User: The target is a bacterial MaoC-like domain-containing protein: MAAERIPGIPTLANRVGDVLGVSDWLTVGQDRIDAFAGATGDDQWIHTDPERAARESPYGTTVAHGLLTLSLLPVLAAQAFAVDDVATKLNYGFNRVRFTAPVPAGGRVRAGFRLKAVEPQDGRRHLITVEATVELEGSPRPACVAEMLVVYVE

The starting design is a 64-residue minibinder: SMTPRELAEHYIDVLENNGLEAFKDLFFEDFEDEEFIEKYGEARMLNMFEMVIDFYLNGGDFVI

This is the structural model for those sequences.
């Protein structure tokens, strides 16, 4: 599904409270989990050992790192919405992050993005606060909820 | 006849709806049931107890 196009910062500022868009589904496979474990050094058995997870995990499978799920947000946001007439988009940080359900290996996630605030910084910079809710397919609980901070420079 | 994930989610629901003591009472009743332990595994059940306690102590977040 194509990202929702927002014609510029003035239009974005009128959308506070709205869901700006929802990403496509993304499968979180074991190969992706293993790559993240290798990149970070967090290779705990709960993420990387499917046979032990089948025997001893509360969930019966390996699960993604919470931080892996969080790390997907920039690519999922790009699928969900785009703001026109900006020169630069900076991933500025997060206010808060909650990991609310483990993502099993092979599970599918998508994220919805709700605009919480648009705050002018100076005449060309705008601080955008977006609440990302990462949905886990088949789960009544989201996988992750995070407040993303993005700076747009016109 | 729940999957391991369904059982874990059930214990979380009991904790959230009925409190820590209700969860502990249910868990230990299940843990003392030999047929239940054969189905789910002792190591898994102990890891599940720790997971639910960590969830409680961390205000409803998973540590992963």
């Amino acid at each position: 599904m194509a990202a929702e196009r927002i014609p510029g910062i003035p239009t974005l500022a009128n959308r506070v409270g709205d869901v700006l868009g929802v990403s496509d589904w993304l499968t979180v496979g074991q190969d992706r989990i293993d790559a993240f474990a290798g990149a970070t050094g967090d290779d705990q058995w709960i993420h990387t050992d499917p046979e032990r997870a089948a025997r001893e995990s509360p969930y019966g499978t390996t699960v993604a790192h919470g931080l892996l799920t969080l790390s997907l947000l920039p690519v999922l946001a790009a699928q969900a919405f785009a703001v026109d007439d900006v020169a630069t988009k900076l991933n500025y940080g997060f206010n808060r992050v909650r990991f609310t359900a483990p993502v099993p290996a092979g599970g599918r996630v998508r994220a919805g993005f709700r605009l919480k605030a648009v705050e002018p910084q100076d005449g060309r910079r705008h601080l955008i606060t977006v609440e990302a809710t990462v949905e886990l397919e088949g789960s009544p609980r989201p996988a992750c909820v995070a407040e993303m901070l993005v700076v747009y420079v016109e | 006849s729940m999957t391991p994930r369904e059982l874990a989610e059930h214990y979380i629901d009991v904790l959230e709806n009925n409190g820590l003591e209700a969860f502990k009472d249910l868990f230990f009743e299940d843990f003392e049931d030999e047929e239940f332990i054969e189905k789910y595994g002792e190591a898994r059940m102990l890891n599940m107890f720790e997971m639910v306690i960590d969830f409680y102590l961390n205000g409803g977040d998973f540590v992963i």

Where do they meet?

Advisor: The site includes the target's E56 and adjoining S57 to G60 loop, the stretch from R98 to P102, and R141. The binder faces it with helix 1, helix 4 and its C-terminal loop. All structures and outcomes here come from structure prediction, with no binding measured.

User: What does G59D do in the binder's C-terminal loop?

Advisor: Predicted affinity falls sharply, and the variant has no reliable placement on the target. The binder's G59 only grazes target R98, so contacts explain little. The loop may need a backbone shape that glycine adopts more easily than aspartate.

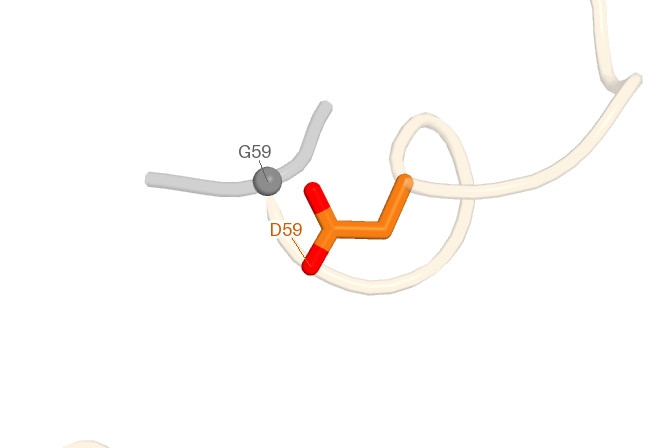
G59D overlaid on the starting design's pose, with no target residue near enough to draw; close-ups show old side chains in gray, new ones in orange and target residues in blue. Here and below, any dashes link polar atoms that lie close in one sampled model; the description keeps to bonds found in a majority of the models.

User: What about A43K in helix 4 with D61Q in the loop?

Advisor: Predicted binding is stronger, and this variant becomes the baseline. Like the alanine, K43 rests against target E56, but its positive charge adds a salt bridge. Q61 gives up the aspartate's salt bridge to target R98 and only brushes V97, R98 and F99. The new charge pair may help, but neither substitution is tested alone.

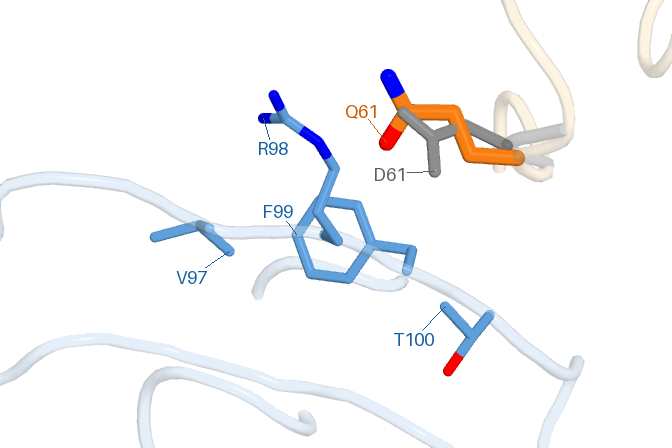
D61Q beside target V97, R98, F99 and T100.

User: And R44W in helix 4 with F62Y in the loop?

Advisor: Predicted binding is much weaker, with no dependable pose. In the baseline, R44 hydrogen-bonds to the backbone of target A54 and S57, while F62 lies against target T100, A101 and P102 and pairs its backbone with F99. Tryptophan cannot reproduce arginine's reach and multiple donors, and tyrosine adds a hydroxyl that needs room. Either could be responsible.

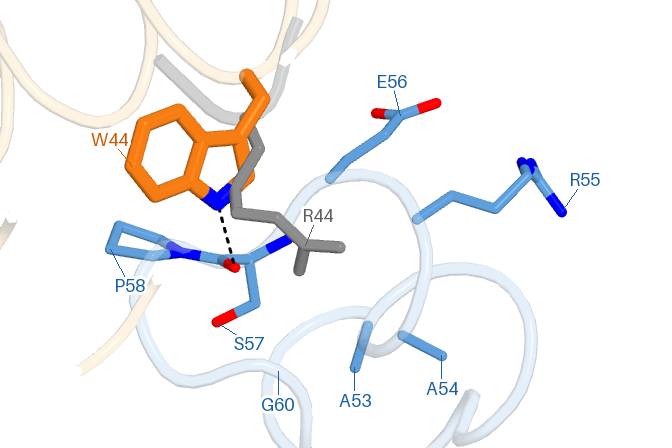
R44W with target A53 through P58 and G60.

User: How does R5M in helix 1 fare?

Advisor: Predicted affinity rises, so M5 is carried forward. The arginine touches target Y59 and hydrogen-bonds to the backbone of P102. Methionine trades that bond for contact with the rings of Y59, P102 and P104, a patch that plausibly suits a flexible, nonpolar chain. Elsewhere, binder Q61 gains a hydrogen bond to the target's F99 backbone, and binder F62 now reaches Y59.

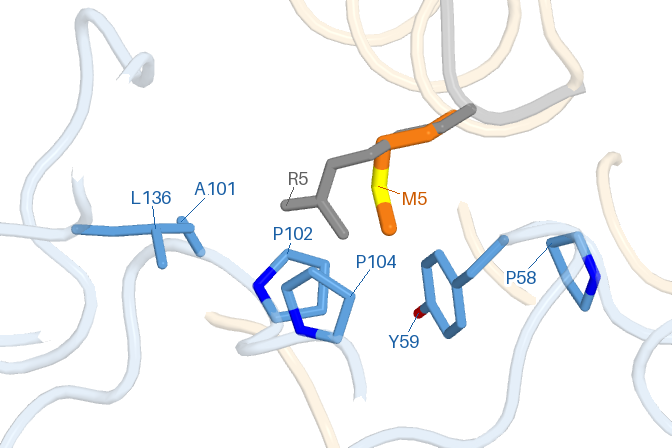
R5M among target P58, Y59, A101, P102, P104 and L136.

User: What happens with M48Y in helix 4?

Advisor: There is a large fall in predicted affinity, and the complex cannot be modelled with confidence. The binder's M48 sits against target P58. A rigid, bulkier tyrosine may not fit there, or may disturb the binder's own packing. The baseline keeps methionine.

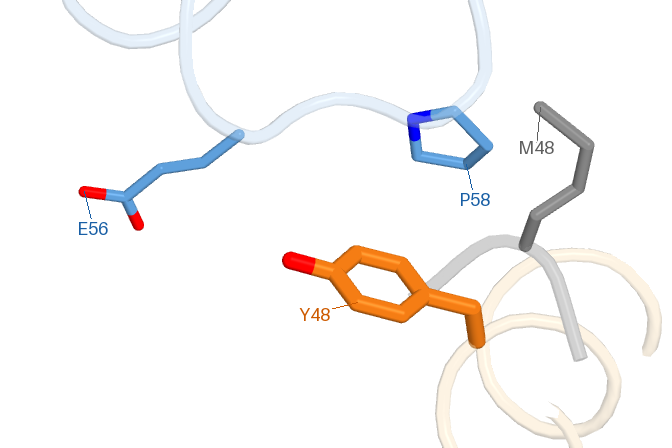
M48Y near target E56 and P58.

User: And E9M in helix 1?

Advisor: Predicted binding is much stronger, making this the new baseline. The glutamate has no lasting contact with the target, whereas M9 lies against P102 and R141. Binder A8 also comes to rest on target Y59. Methionine probably extends the nonpolar surface around M5, covering the proline ring and perhaps the hydrocarbon part of the arginine.

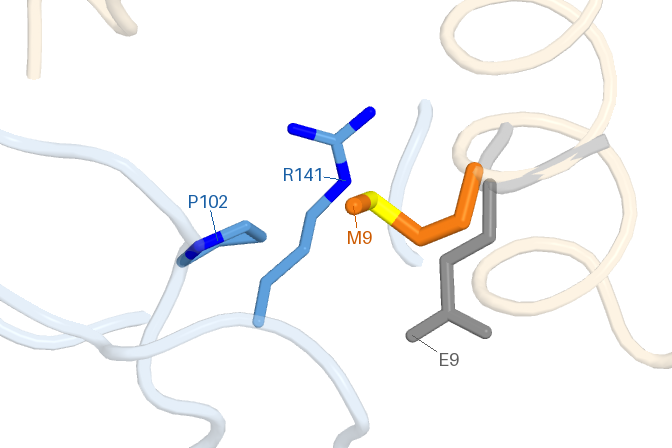
E9M with target P102 and R141.

User: What about I12L in helix 1 together with Q61H in the loop?

Advisor: Predicted affinity falls, and neither is kept. Isoleucine and leucine at binder position 12 both just skim target R141. H61 still touches target R98 but lacks the glutamine's hydrogen bond to the F99 backbone. That loss may outweigh a new contact between binder M9 and target Y59, though the two substitutions cannot be separated.

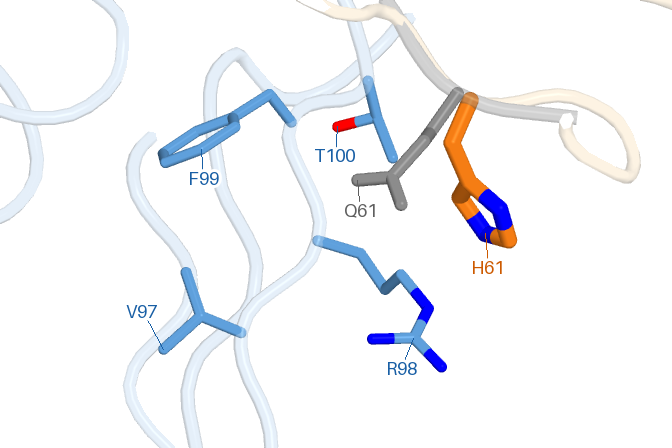
Q61H alongside target V97, R98, F99 and T100.

User: What does F62T do in the loop?

Advisor: It makes predicted binding far weaker. The baseline's F62 touches target Y59 and all of F99 to P102. Threonine keeps the backbone pairing with F99, adds another hydrogen bond there and still meets T100 to P102, but no longer reaches Y59. Binder Q61 and I64 also lose their hydrogen bonds to the target's F99 and G66 backbones. The large ring apparently seats the whole loop, so F62 stays.

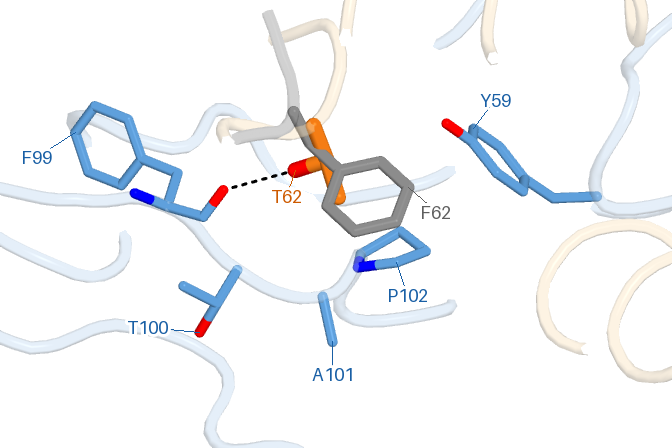
F62T with target Y59, F99, T100, A101 and P102.

User: And D13T in helix 1?

Advisor: Predicted affinity is essentially unchanged, and the baseline stands. D13 forms a salt bridge with target R141, while threonine makes no steady contact. That bridge seems dispensable, perhaps because binder E16 also pairs with R141.

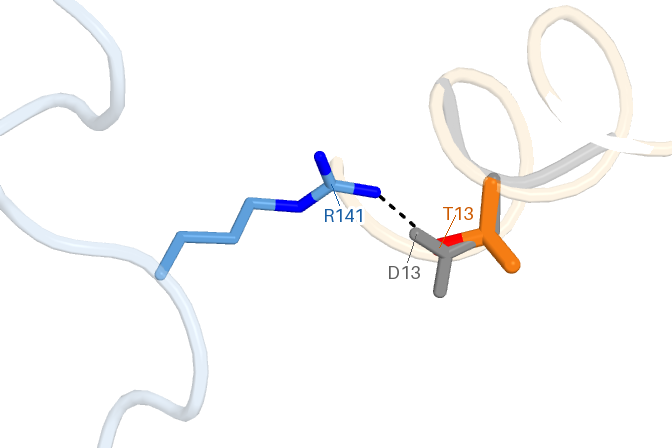
D13T and target R141.

User: How about E16I in helix 1 with N47S in helix 4?

Advisor: Predicted affinity drops steeply, so both are set aside. Isoleucine loses the glutamate's salt bridge and hardly meets target R141. Serine still touches target P58 but, being shorter, lacks the asparagine's hydrogen bond to the E56 backbone. Binder A8 also leaves target Y59. Polar links vanish on both helices at once, and their shares of the loss are unknown.

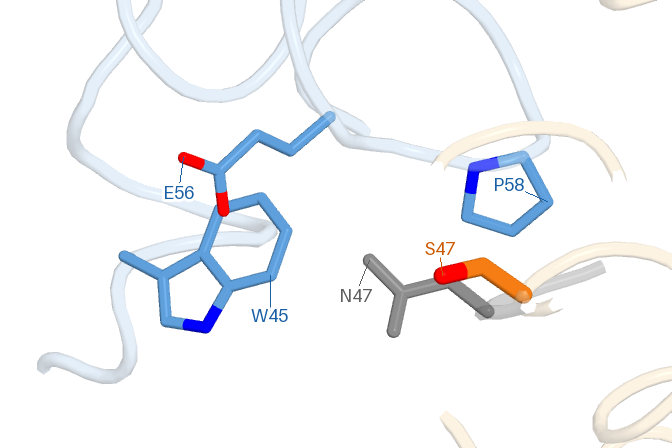
N47S near target W45, E56 and P58.

User: What comes of F62Q in the loop?

Advisor: Predicted binding is again far weaker than the baseline's. Glutamine touches only target F99, losing the backbone pairing with it and the contacts with Y59, T100, A101 and P102. A narrow polar chain seems a poor replacement for a broad nonpolar ring.

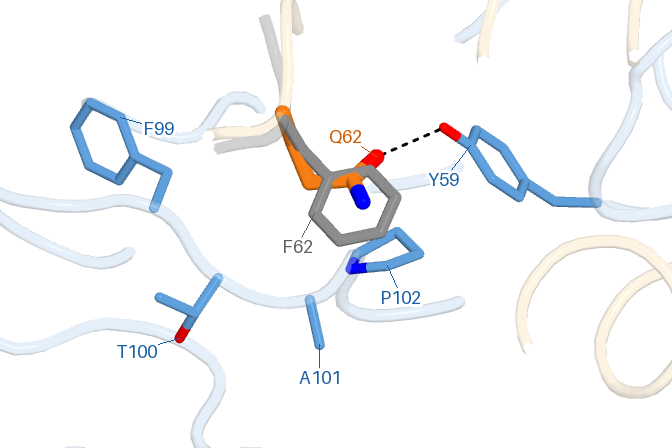
F62Q beside target Y59, F99, T100, A101 and P102.

User: And A8E in helix 1?

Advisor: Predicted affinity falls, so alanine stays. A8 touches target Y59. Glutamate reaches both Y59 and P58, but binder M51 loses its own contact with P58. The longer, charged side chain may crowd a largely nonpolar spot.

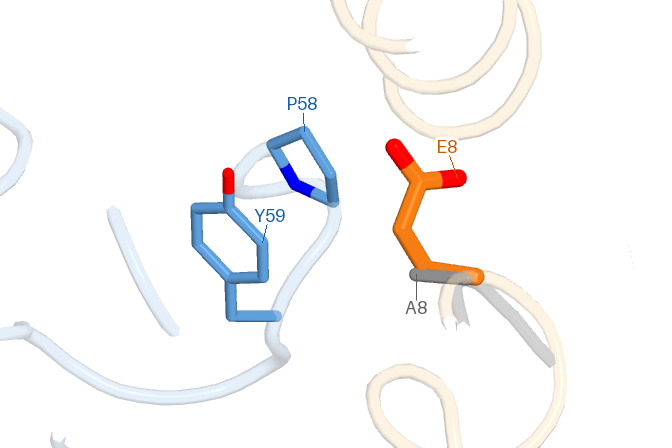
A8E with target P58 and Y59.

User: What does M5K do in helix 1?

Advisor: Predicted binding weakens greatly, and M5 is retained. Lysine still touches target Y59, but the methionine's contacts with P102 and P104 disappear, along with its backbone hydrogen bond to Y59. Binder A8, M9 and Q61 lose contact with target Y59, P102 and R98, respectively. As with the original arginine, a charged tip appears to suit this patch less well.

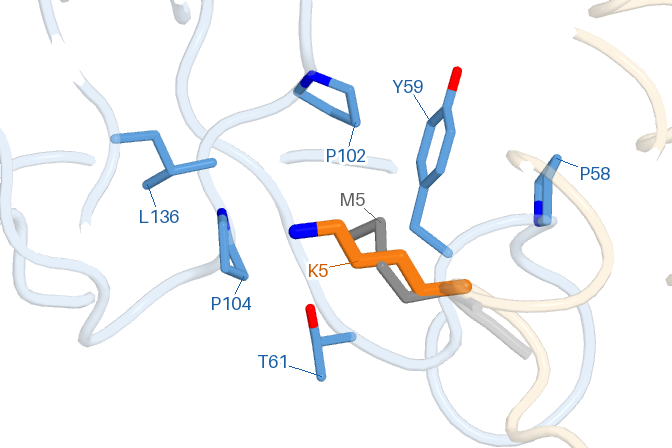
M5K among target P58, Y59, T61, P102, P104 and L136.

User: How does F62R in the loop compare?

Advisor: Predicted affinity is far below the baseline's. Of the phenylalanine's target partners, arginine keeps only F99, without the backbone pairing, and it brings positive charge close to target R141. Binder Q61 loses its hydrogen bond to F99, and I64 leaves target P102. Repulsion may contribute, but neutral threonine and glutamine also fare badly, pointing to the missing ring as the shared cause.

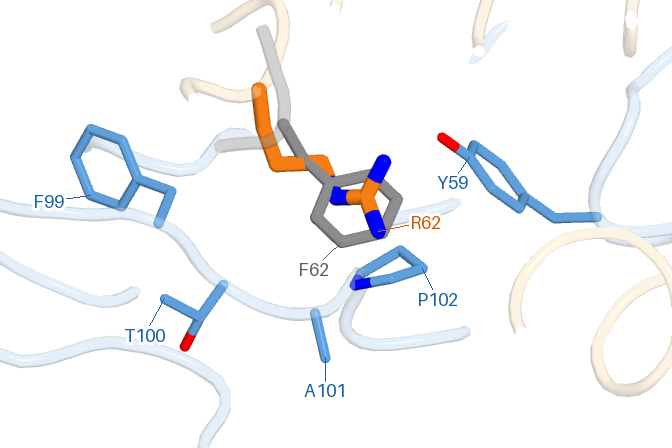
F62R with target Y59, F99, T100, A101 and P102.

User: And R44V in helix 4?

Advisor: Predicted binding is weaker, and arginine remains. Valine touches target E56 but loses the contact with S57 and has no side-chain donors for the A54 and S57 backbones. Binder Q61's hydrogen bond to target F99 goes too. A long, hydrogen-bonding side chain seems to help secure this edge.

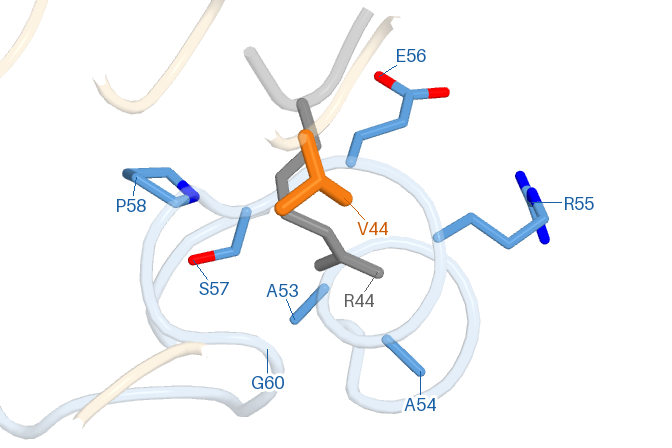
R44V beside target A53 through P58 and G60.

User: What about M5K in helix 1 combined with F49Y in helix 4?

Advisor: Predicted affinity falls, leaving the baseline in place. K5 again holds only target Y59, losing P102, P104 and the backbone hydrogen bond. Binder M9 leaves P102, and A8 shifts from Y59 to target P58. Neither residue at binder position 49 steadily touches the target. The fall is smaller than with M5K alone, a difference the contacts do not clearly explain.

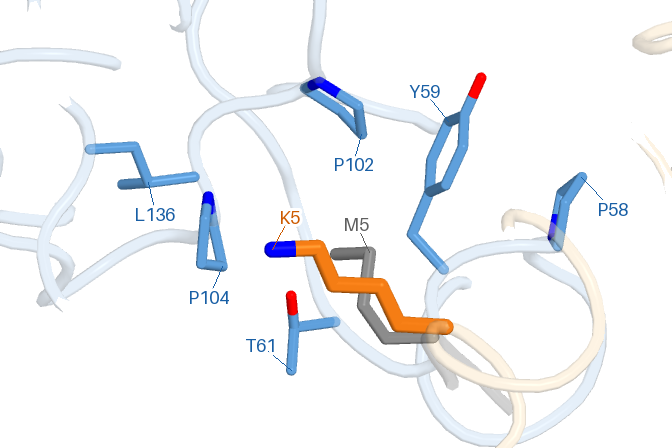
M5K in the variant with F49Y, shown with target P58, Y59, T61, P102, P104 and L136.

User: Which design is best overall?

Advisor: The one carrying R5M, E9M, A43K and D61Q: SMTPMELAMHYIDVLENNGLEAFKDLFFEDFEDEEFIEKYGEKRMLNMFEMVIDFYLNGGQFVI

Its predicted binding is much stronger than the starting design's, and its interface is modelled with confidence.

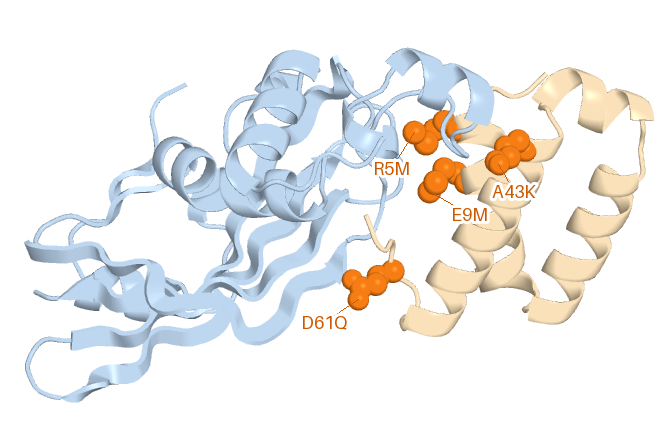
The final complex, with the target pale blue, the binder pale orange and side chains that differ from the start as orange spheres.

User: So what does this target want from a binder?

Advisor: The predictions favor nonpolar cover over the target's Y59, P102 and P104: methionines at binder positions 5 and 9, a small alanine at 8 and phenylalanine at 62, with M48 against target P58.

Around that center, they favor hydrogen bonds to the target's backbone, from binder R44 to A54 and S57, and through the binder loop's pairing with F99 and G66. The polar links from binder E16, K43, N47 and Q61 look worth keeping, although each is changed only alongside another substitution. The salt bridge from D13 appears optional.

They argue against lysine or arginine at binder position 5, glutamate at 8 or 9, valine at 44, a bulky tyrosine at 48, aspartate in place of the loop's G59, and small, polar or charged replacements for the ring of F62.